The binder, a nanobody, covers a surface formed by the N-terminal tail of its target and a nearby stretch of loop and strand. The target is a CheW-like domain-containing protein from unclassified Deltaproteobacteria. Every structure and every statement about binding here comes from computation, not measurement.

Target sequence: MIQFFYRRPKFPVLCDVQGVLIGAGTPRQFSDAIGSIKLPAGGHLPLIDAAAEGWTLVVDYMTVSPLTSKKRWTKKEVIAVFNGSKTARRAGLEYPLRSLSSKRFDRILRDIVKLVLNANKLVERDRAT

Starting nanobody, numbered sequentially along the chain: QVQLVESGGGLVQAGGSLRLSCAASGSISSIYVVGWYRQAPGKQRELVAVIFDKGTTLYADSVEGRSTISSDNAKNTVYLQLSSLKPEDTAVYYCNANLGRSSLTADGNGYWGQGTQVTVSS

Backbone model:
């Protein structure tokens, strides 16, 4: 379902769907997660990869493109995306800003993706009840 | 099969403008997306801008605000207007046409033109 234009992001990835975050460790997991939710028509959604590179999900084409207005992300920026998200707030989660020099970006992204996946499982259960 | 011919390159002073053209012929009804790429000497080819079959456009950060990709369906031509040109825009510019969604990932799928040289002098 999801296509990649020209080249692929380095997984795991984090996609920001208007404050609701989608995290995935593989292209198939990402495709399944995106396919299970309603996306904004005409949306150009930011996506962050494990190499701190920014991408765009082009919703009308279900395509991840390397063409984006924000090409590089810092550790603090991706943490701010998570901490400010609806996903984190609804789950009562926060990623700490301390000890960042001892962690690589890809470790922080993997941690955040784990938190997002767990938080989304809780939302799925609440919606089913 | 599809044939692509680029034109409009040349020598231009910094701050100037050029319009590049990518004329398509052959079995063109299945073209899904046209991209402009460029390759400077000693560098890897990079994606500059794309236009999809329904008109959606995207731009590389390096040319955003200084470029416009557009199409003229009556002439089967895609244009890349470059303005405020800088010496670092010097490159061979190529267009590429991908047919259908299944050809999007890669790596040189689809059809390529032969390229047009853009040289920006200071």
């Amino acid at each position: 379902m999801i296509q990649f234009f020209y080249r692929r992001p380095k997984f795991p990835v984090l996609c920001d769907v208007q404050g609701v975050l989608i995290g995935a460790g593989t292209p198939r997991q990402f495709s399944d997660a995106i396919g299970s939710i309603k996306l904004p028509a005409g949306g150009h959604l930011p996506l962050i990869d494990a190499a701190a590179e920014g991408w765009t999900l082009v919703v009308d084409y279900m395509t991840v493109s390397p063409l984006t207005s924000k090409k590089r992300w810092t550790k603090k920026e991706v943490i701010a995306v998570f901490n400010g998200s609806k996903t984190a707030r609804r789950a009562g989660l926060e990623y700490p800003l301390r000890s960042l020099s001892s962690k690589r970006f890809d470790r922080i992204l993997r941690d955040i993706v784990k938190l997002v996946l767990n938080a989304n499982k809780l939302v799925e259960r609440d919606r089913a009840t | 099969q599809v044939q692509l011919v680029e034109s409009g390159g040349g020598l231009v002073q910094a701050g100037g403008s050029l319009r590049l053209s990518c004329a398509a012929s052959g079995s063109i009804s299945s073209i899904y997306v046209v991209g402009w790429y460029r390759q400077a000497p000693g560098k890897q080819r990079e994606l500059v801008a794309v236009i999809f079959d329904k008109g959606t456009t995207l731009y590389a950060d390096s040319v955003e605000g200084r470029s416009t990709i557009s199409s003229d369906n009556a002439k089967n031509t895609v244009y890349l207007q470059l303005s405020s040109l800088k010496p670092e825009d010097t490159a061979v510019y190529y267009c590429n046409a991908n047919l259908g969604r299944s050809s999007l990932t890669a790596d040189g799928n689809g059809y390529w033109g032969q390229g047009t040289q853009v040289t920006v002098s200071s």

Initially, binder Val33, Leu47, Val50 and Leu104 gather around target Phe5, while binder Tyr37, Arg45 and Leu47 meet target Tyr6. Binder Tyr32, Phe52, Asp53 and Lys54 engage target Tyr61, and binder Leu47, Val50 and Leu58 cover target Leu67. Each round makes replacements in the parent, the leading design at that point, and is judged against it.

Q: What does D53W+T56Y do in CDR2?

A: The variant is predicted to bind much more weakly. In the parent, binder Asp53 hydrogen-bonds to target Tyr61, and binder Thr56 grazes target His44, Val58 and Tyr61. Two large rings may crowd this spot, but the new complex cannot be modelled reliably, and neither replacement can be singled out.

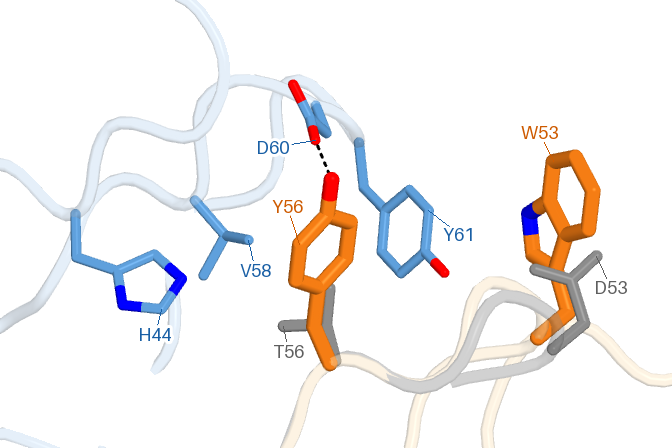
D53W+T56Y near target His44, Val58 and Tyr61, with old side chains gray, new ones orange and target residues blue. In every panel, a dashed line is a polar contact in that particular model; the text follows the consensus of the predictions, so the two can differ.

Q: How does L104V+T105S fare in CDR3?

A: Predicted binding is essentially unchanged, so the parent stays. The shorter binder Val104 keeps target Phe5 but loses Gln3. Binder Ser105 and Asp107 form backbone hydrogen bonds with target Tyr6, and binder Ala106 meets target Arg7. These gains and losses may cancel.

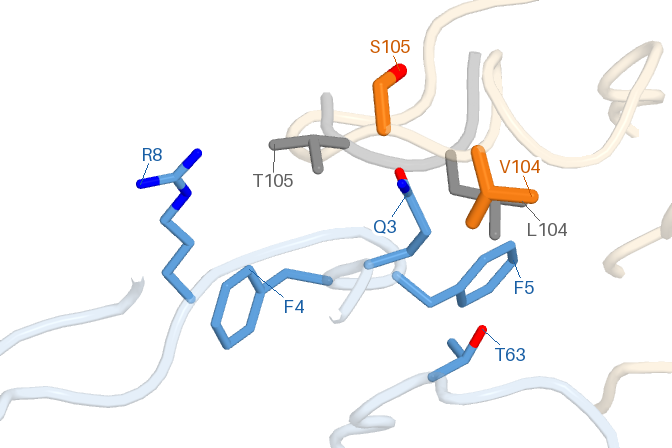
L104V+T105S beside target Gln3, Phe4 and Phe5.

Q: What happens with T105D?

A: It is predicted to bind more tightly and becomes the parent. Binder Thr105 in CDR3 only brushes target Phe4. Aspartate rests against that residue, hydrogen-bonds to it backbone to backbone, and forms a salt bridge with target Arg8. Pairing opposite charges probably helps secure the loop along the target's tail.

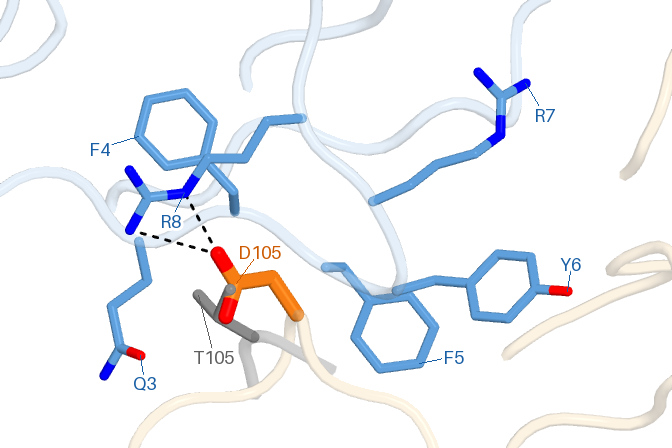
T105D with target Phe4 and Arg8.

Q: What comes of K54R+S102E?

A: The pair is computed to be favorable and is carried forward. In CDR2, binder Arg54 retains lysine's backbone hydrogen bond to target Tyr61 and also lies against that residue, as suits a flat guanidinium group beside a ring. In CDR3, binder Glu102 merely skims target Gln3, like the serine before it. The added contact suggests a role for arginine, though neither replacement is tested alone.

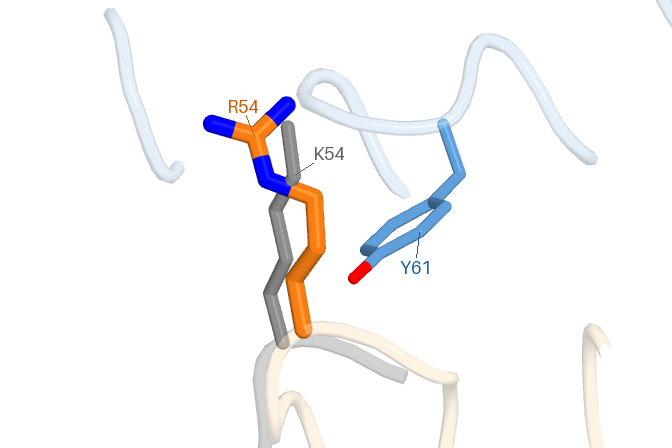
K54R next to target Tyr61.

Q: How does T56M+A106Y compare with the new parent?

A: Much weaker binding is predicted. Binder Thr56 in CDR2 sits against target Tyr61 in the parent, while binder Ala106 in CDR3 has no lasting partner. No dependable arrangement emerges for the variant. As in the first round, enlarging position 56 accompanies a steep decline, hinting at limited room, but both rounds include a second replacement.

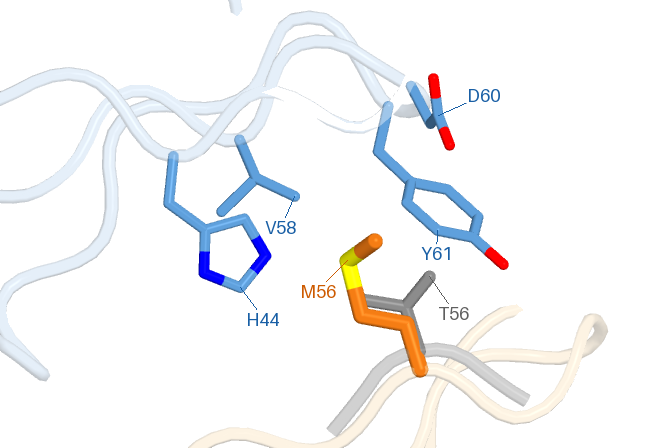
T56M near target His44, Val58 and Tyr61.

Q: What is the effect of Y32V+V33F in CDR1?

A: It is computed to be strongly unfavorable. Binder Tyr32 normally leans on target Tyr61, and binder Val33 on target Phe5. Removing a ring from one position and adding one next door may spoil both fits, although the variant's placement is too uncertain to tell.

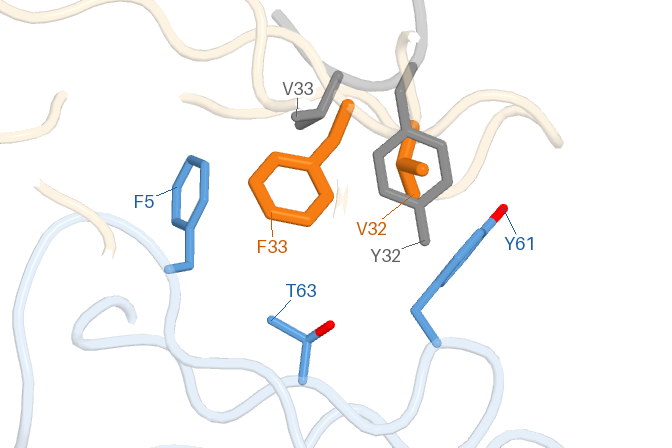
Y32V+V33F with target Phe5, Tyr61 and Thr63.

Q: What does R101F do in CDR3?

A: This design is predicted to bind far more weakly. Binder Arg101 hydrogen-bonds to the backbone of target Met1 and Tyr61 and touches Gln3. Phenylalanine keeps only the Gln3 contact. Binder Asp105 also loses its backbone bond to target Phe4 and its salt bridge to Arg8, suggesting that the hydrophobic ring disturbs the wider loop.

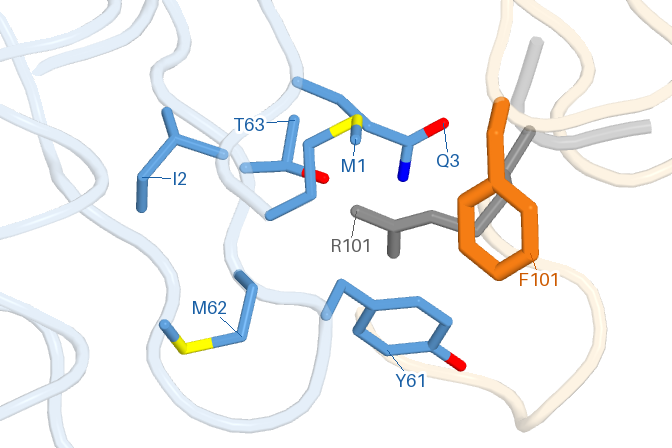
R101F among target Met1, Gln3 and Tyr61.

Q: How does R54E+D105N turn out?

A: The combination is computed to be highly unfavorable. It reverses the charge of binder Arg54, beside target Tyr61, and neutralizes binder Asp105, the partner of target Arg8. Asparagine cannot form that salt bridge, which is a plausible cost, but without a trustworthy model of the complex the two effects cannot be separated.

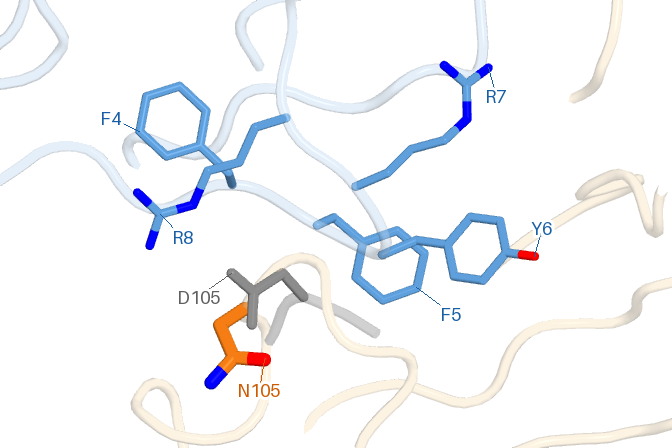
D105N near target Phe4 and Arg8.

Q: What follows from L58F+E102V?

A: Predicted binding weakens sharply. Binder Leu58 in CDR2 nestles against target His44, Val58 and Leu67, whereas binder Glu102 in CDR3 hardly reaches target Gln3. A rigid ring might fit poorly where leucine sits, but the variant has no clear docking position, and the valine may contribute too.

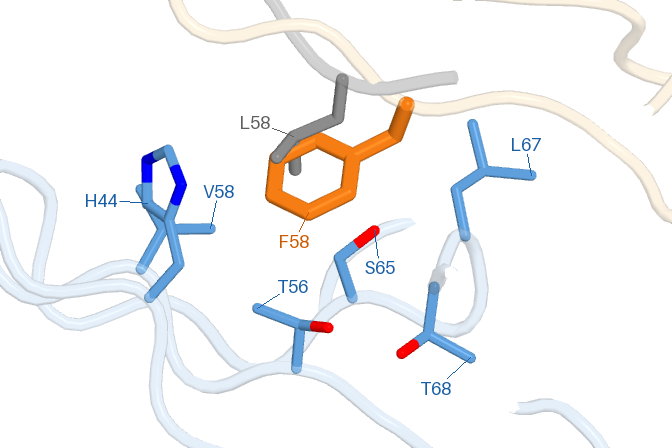
L58F beside target His44, Val58 and Leu67.

Q: What about A106D+G108D in CDR3?

A: The variant is predicted to bind more weakly. Neither position holds a consistent contact with the target, before or after. Binder Leu104 gains contact with target Gln3, while binder Arg101 loses its hydrogen bond to the backbone of target Tyr61. The effect seems indirect, perhaps because a run of four aspartates reshapes the loop.

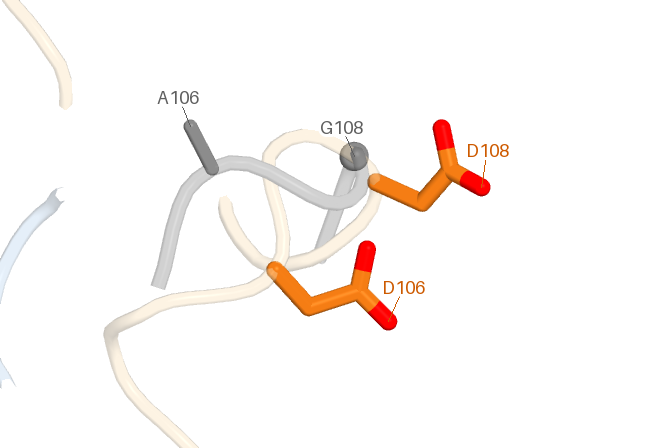
A106D+G108D, with the old binder overlaid on the new pose and no target residue near enough to draw.

Q: How does V34T+D105T affect the design?

A: It is computed to be markedly unfavorable. Binder position 34 in CDR1 stays clear of the target with either residue. Restored binder Thr105 only grazes target Phe4 and Tyr6, giving up the Phe4 backbone bond and the Arg8 salt bridge. This agrees with the earlier gain from aspartate, though a polar threonine at 34 could also unsettle the nanobody's core.

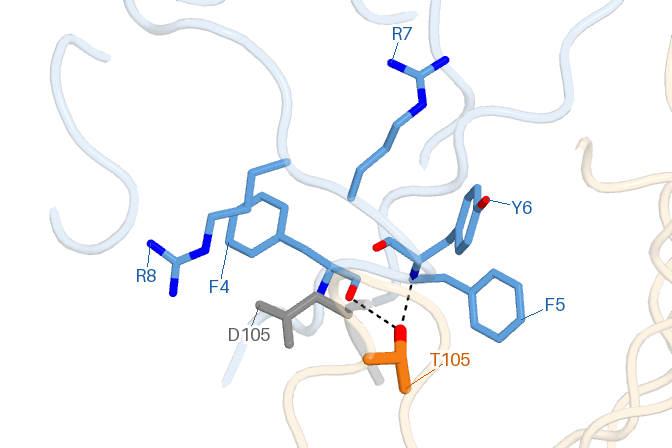
D105T with target Phe4, Tyr6 and Arg8.

Q: What does D107P do?

A: The replacement is computed to be about neutral and is not kept. Binder Asp107 in CDR3 has no regular target partner in the parent, while proline settles against target Tyr6. Proline often pairs well with aromatic rings, but here the extra contact brings no evident benefit.

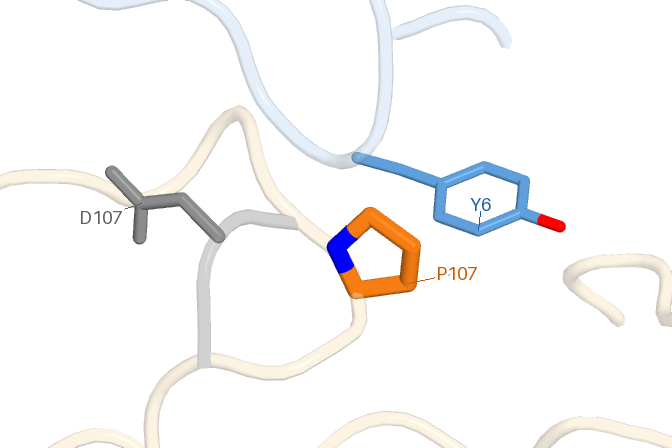
D107P beside target Tyr6, with the old binder overlaid on the new pose.

Q: What happens with R101H?

A: It is predicted to bind about as tightly as the parent, which remains in place. Binder His101 gives up arginine's contacts with target Met1, Gln3 and Tyr61. Those contacts therefore appear dispensable, and their loss alone cannot explain the phenylalanine result. A smaller, more polar ring may simply be easier for the loop to accommodate.

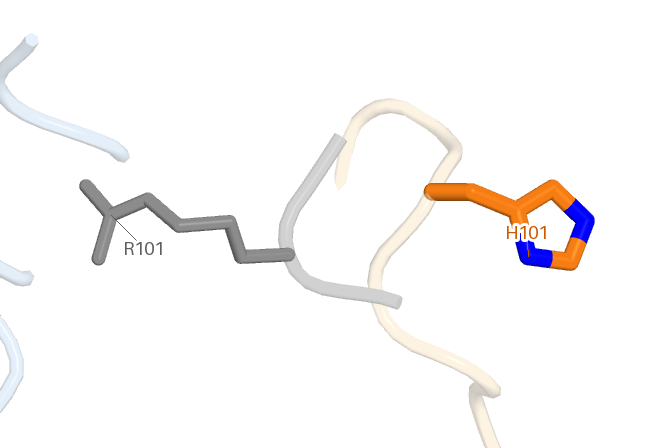
R101H, with the old binder overlaid on the new pose and no target residue within drawing range.

Q: And Y32H in CDR1?

A: Far weaker binding is predicted. Binder His32 does not maintain tyrosine's contact with target Tyr61, and binder Arg101 loses its hydrogen bond to the backbone of that same residue. Since this replacement is made alone, it points to a need for tyrosine's larger aromatic surface here.

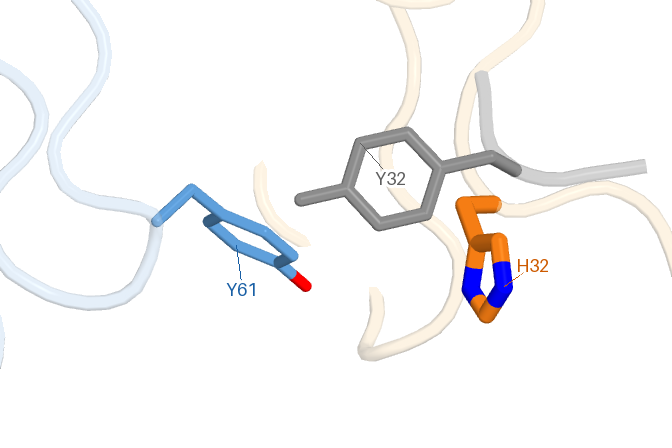
Y32H next to target Tyr61.

Q: What is the result of V50F+L104F?

A: The pair is computed to be very unfavorable. Binder Val50 in CDR2 touches target Phe5 and Leu67, and binder Leu104 in CDR3 touches Phe5 and shares a backbone hydrogen bond with target Tyr6. Two more rings could overfill the space around Phe5, but the modelled complex is too doubtful to confirm this.

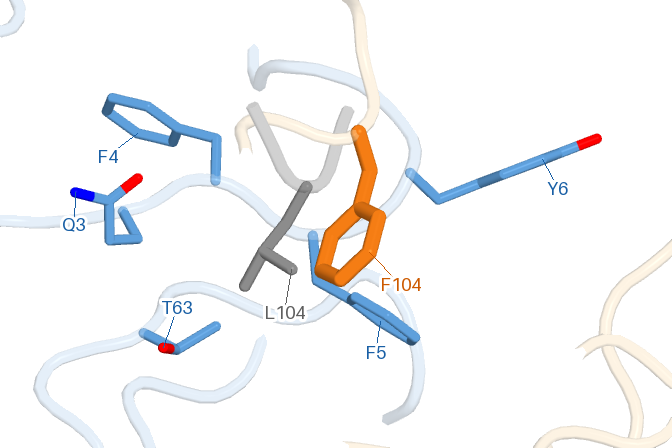
L104F among target Gln3, Phe5 and Tyr6.

Q: How does Y32E+V50L fare?

A: It is predicted to bind much more weakly. Binder Glu32 loses touch with target Tyr61, while binder Leu50 preserves valine's contacts with target Phe5 and Leu67. In CDR3, binder Leu104 detaches from target Phe5 and Tyr6, and binder Asp105 loses its backbone bond to target Phe4. Removing Tyr32 is a likely cause, given the histidine result, though the larger leucine may also displace the loop.

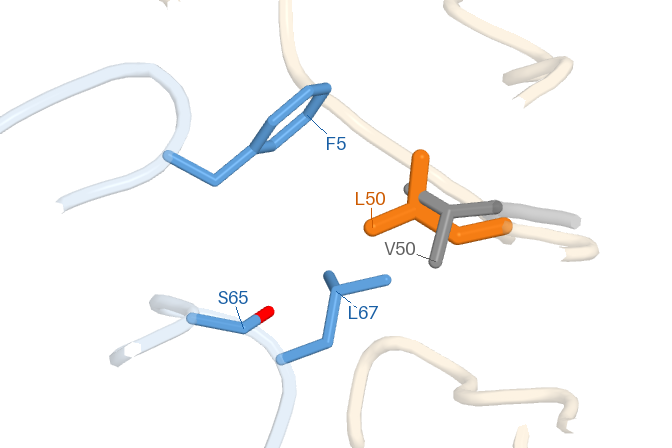
V50L with target Phe5 and Leu67.

Q: What does N98R+G108D do in CDR3?

A: This variant is predicted to bind more tightly and becomes the parent. Binder Asn98 scarcely reaches target Phe5, whereas the longer arginine lies against it, possibly in a cation-aromatic interaction. Binder Asp108, like the glycine, makes no persistent target contact. Binder Arg101 adds contact with target Met62 and hydrogen bonds to its backbone and to Thr63, while binder Asp105 loses its backbone bond to target Phe4. Because G108D also appears in an unfavorable pair, Arg98 is the likelier contributor, but it is never tested alone.

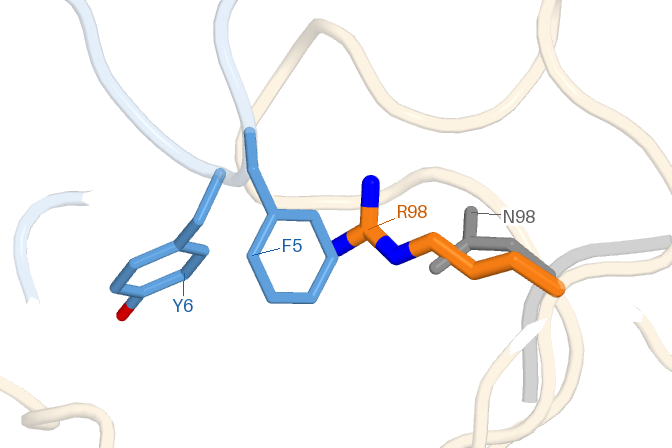
N98R beside target Phe5 and Tyr6.

The best design overall carries K54R+N98R+S102E+T105D+G108D. It is predicted to bind far more tightly than the starting nanobody, with a confidently modelled interface.

Final sequence: QVQLVESGGGLVQAGGSLRLSCAASGSISSIYVVGWYRQAPGKQRELVAVIFDRGTTLYADSVEGRSTISSDNAKNTVYLQLSSLKPEDTAVYYCNARLGRESLDADDNGYWGQGTQVTVSS

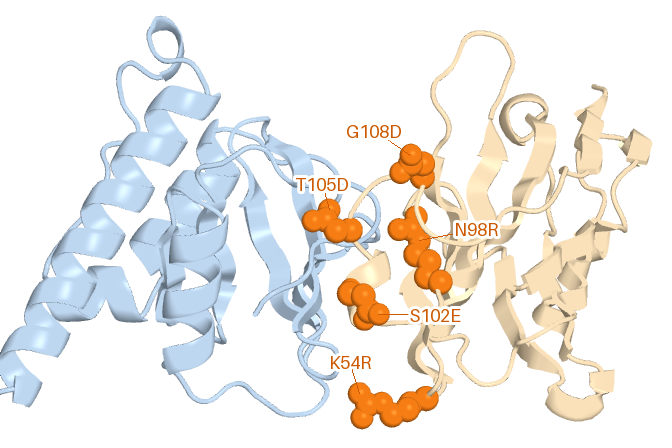
The final complex, with the target pale blue, the binder pale orange and side chains that differ from the start as orange spheres.

Q: What does this target want from a binder?

A: The predictions favor a close fit around its exposed aromatic residues. Target Phe5 and Leu67 suit modest aliphatic side chains, supplied by binder Val33, Leu47, Val50, Leu58 and Leu104, with Arg98 also reaching Phe5. Target Tyr6 is held by binder Tyr37 and Leu47 and by backbone hydrogen bonds from Arg45, Leu104 and Asp107. Target Tyr61 suits aromatic and polar partners: binder Tyr32, Phe52, Asp53 and Arg54. Target Arg8 favors a negative charge at binder position 105.

The clearest preferences, each supported by a single replacement, are for tyrosine at binder position 32, aspartate at 105, and arginine or histidine over phenylalanine at 101. The predictions also argue against extra bulk at binder positions 33, 50, 53, 56, 58 and 104, and against aspartates at both 106 and 108, though that evidence comes only from paired replacements.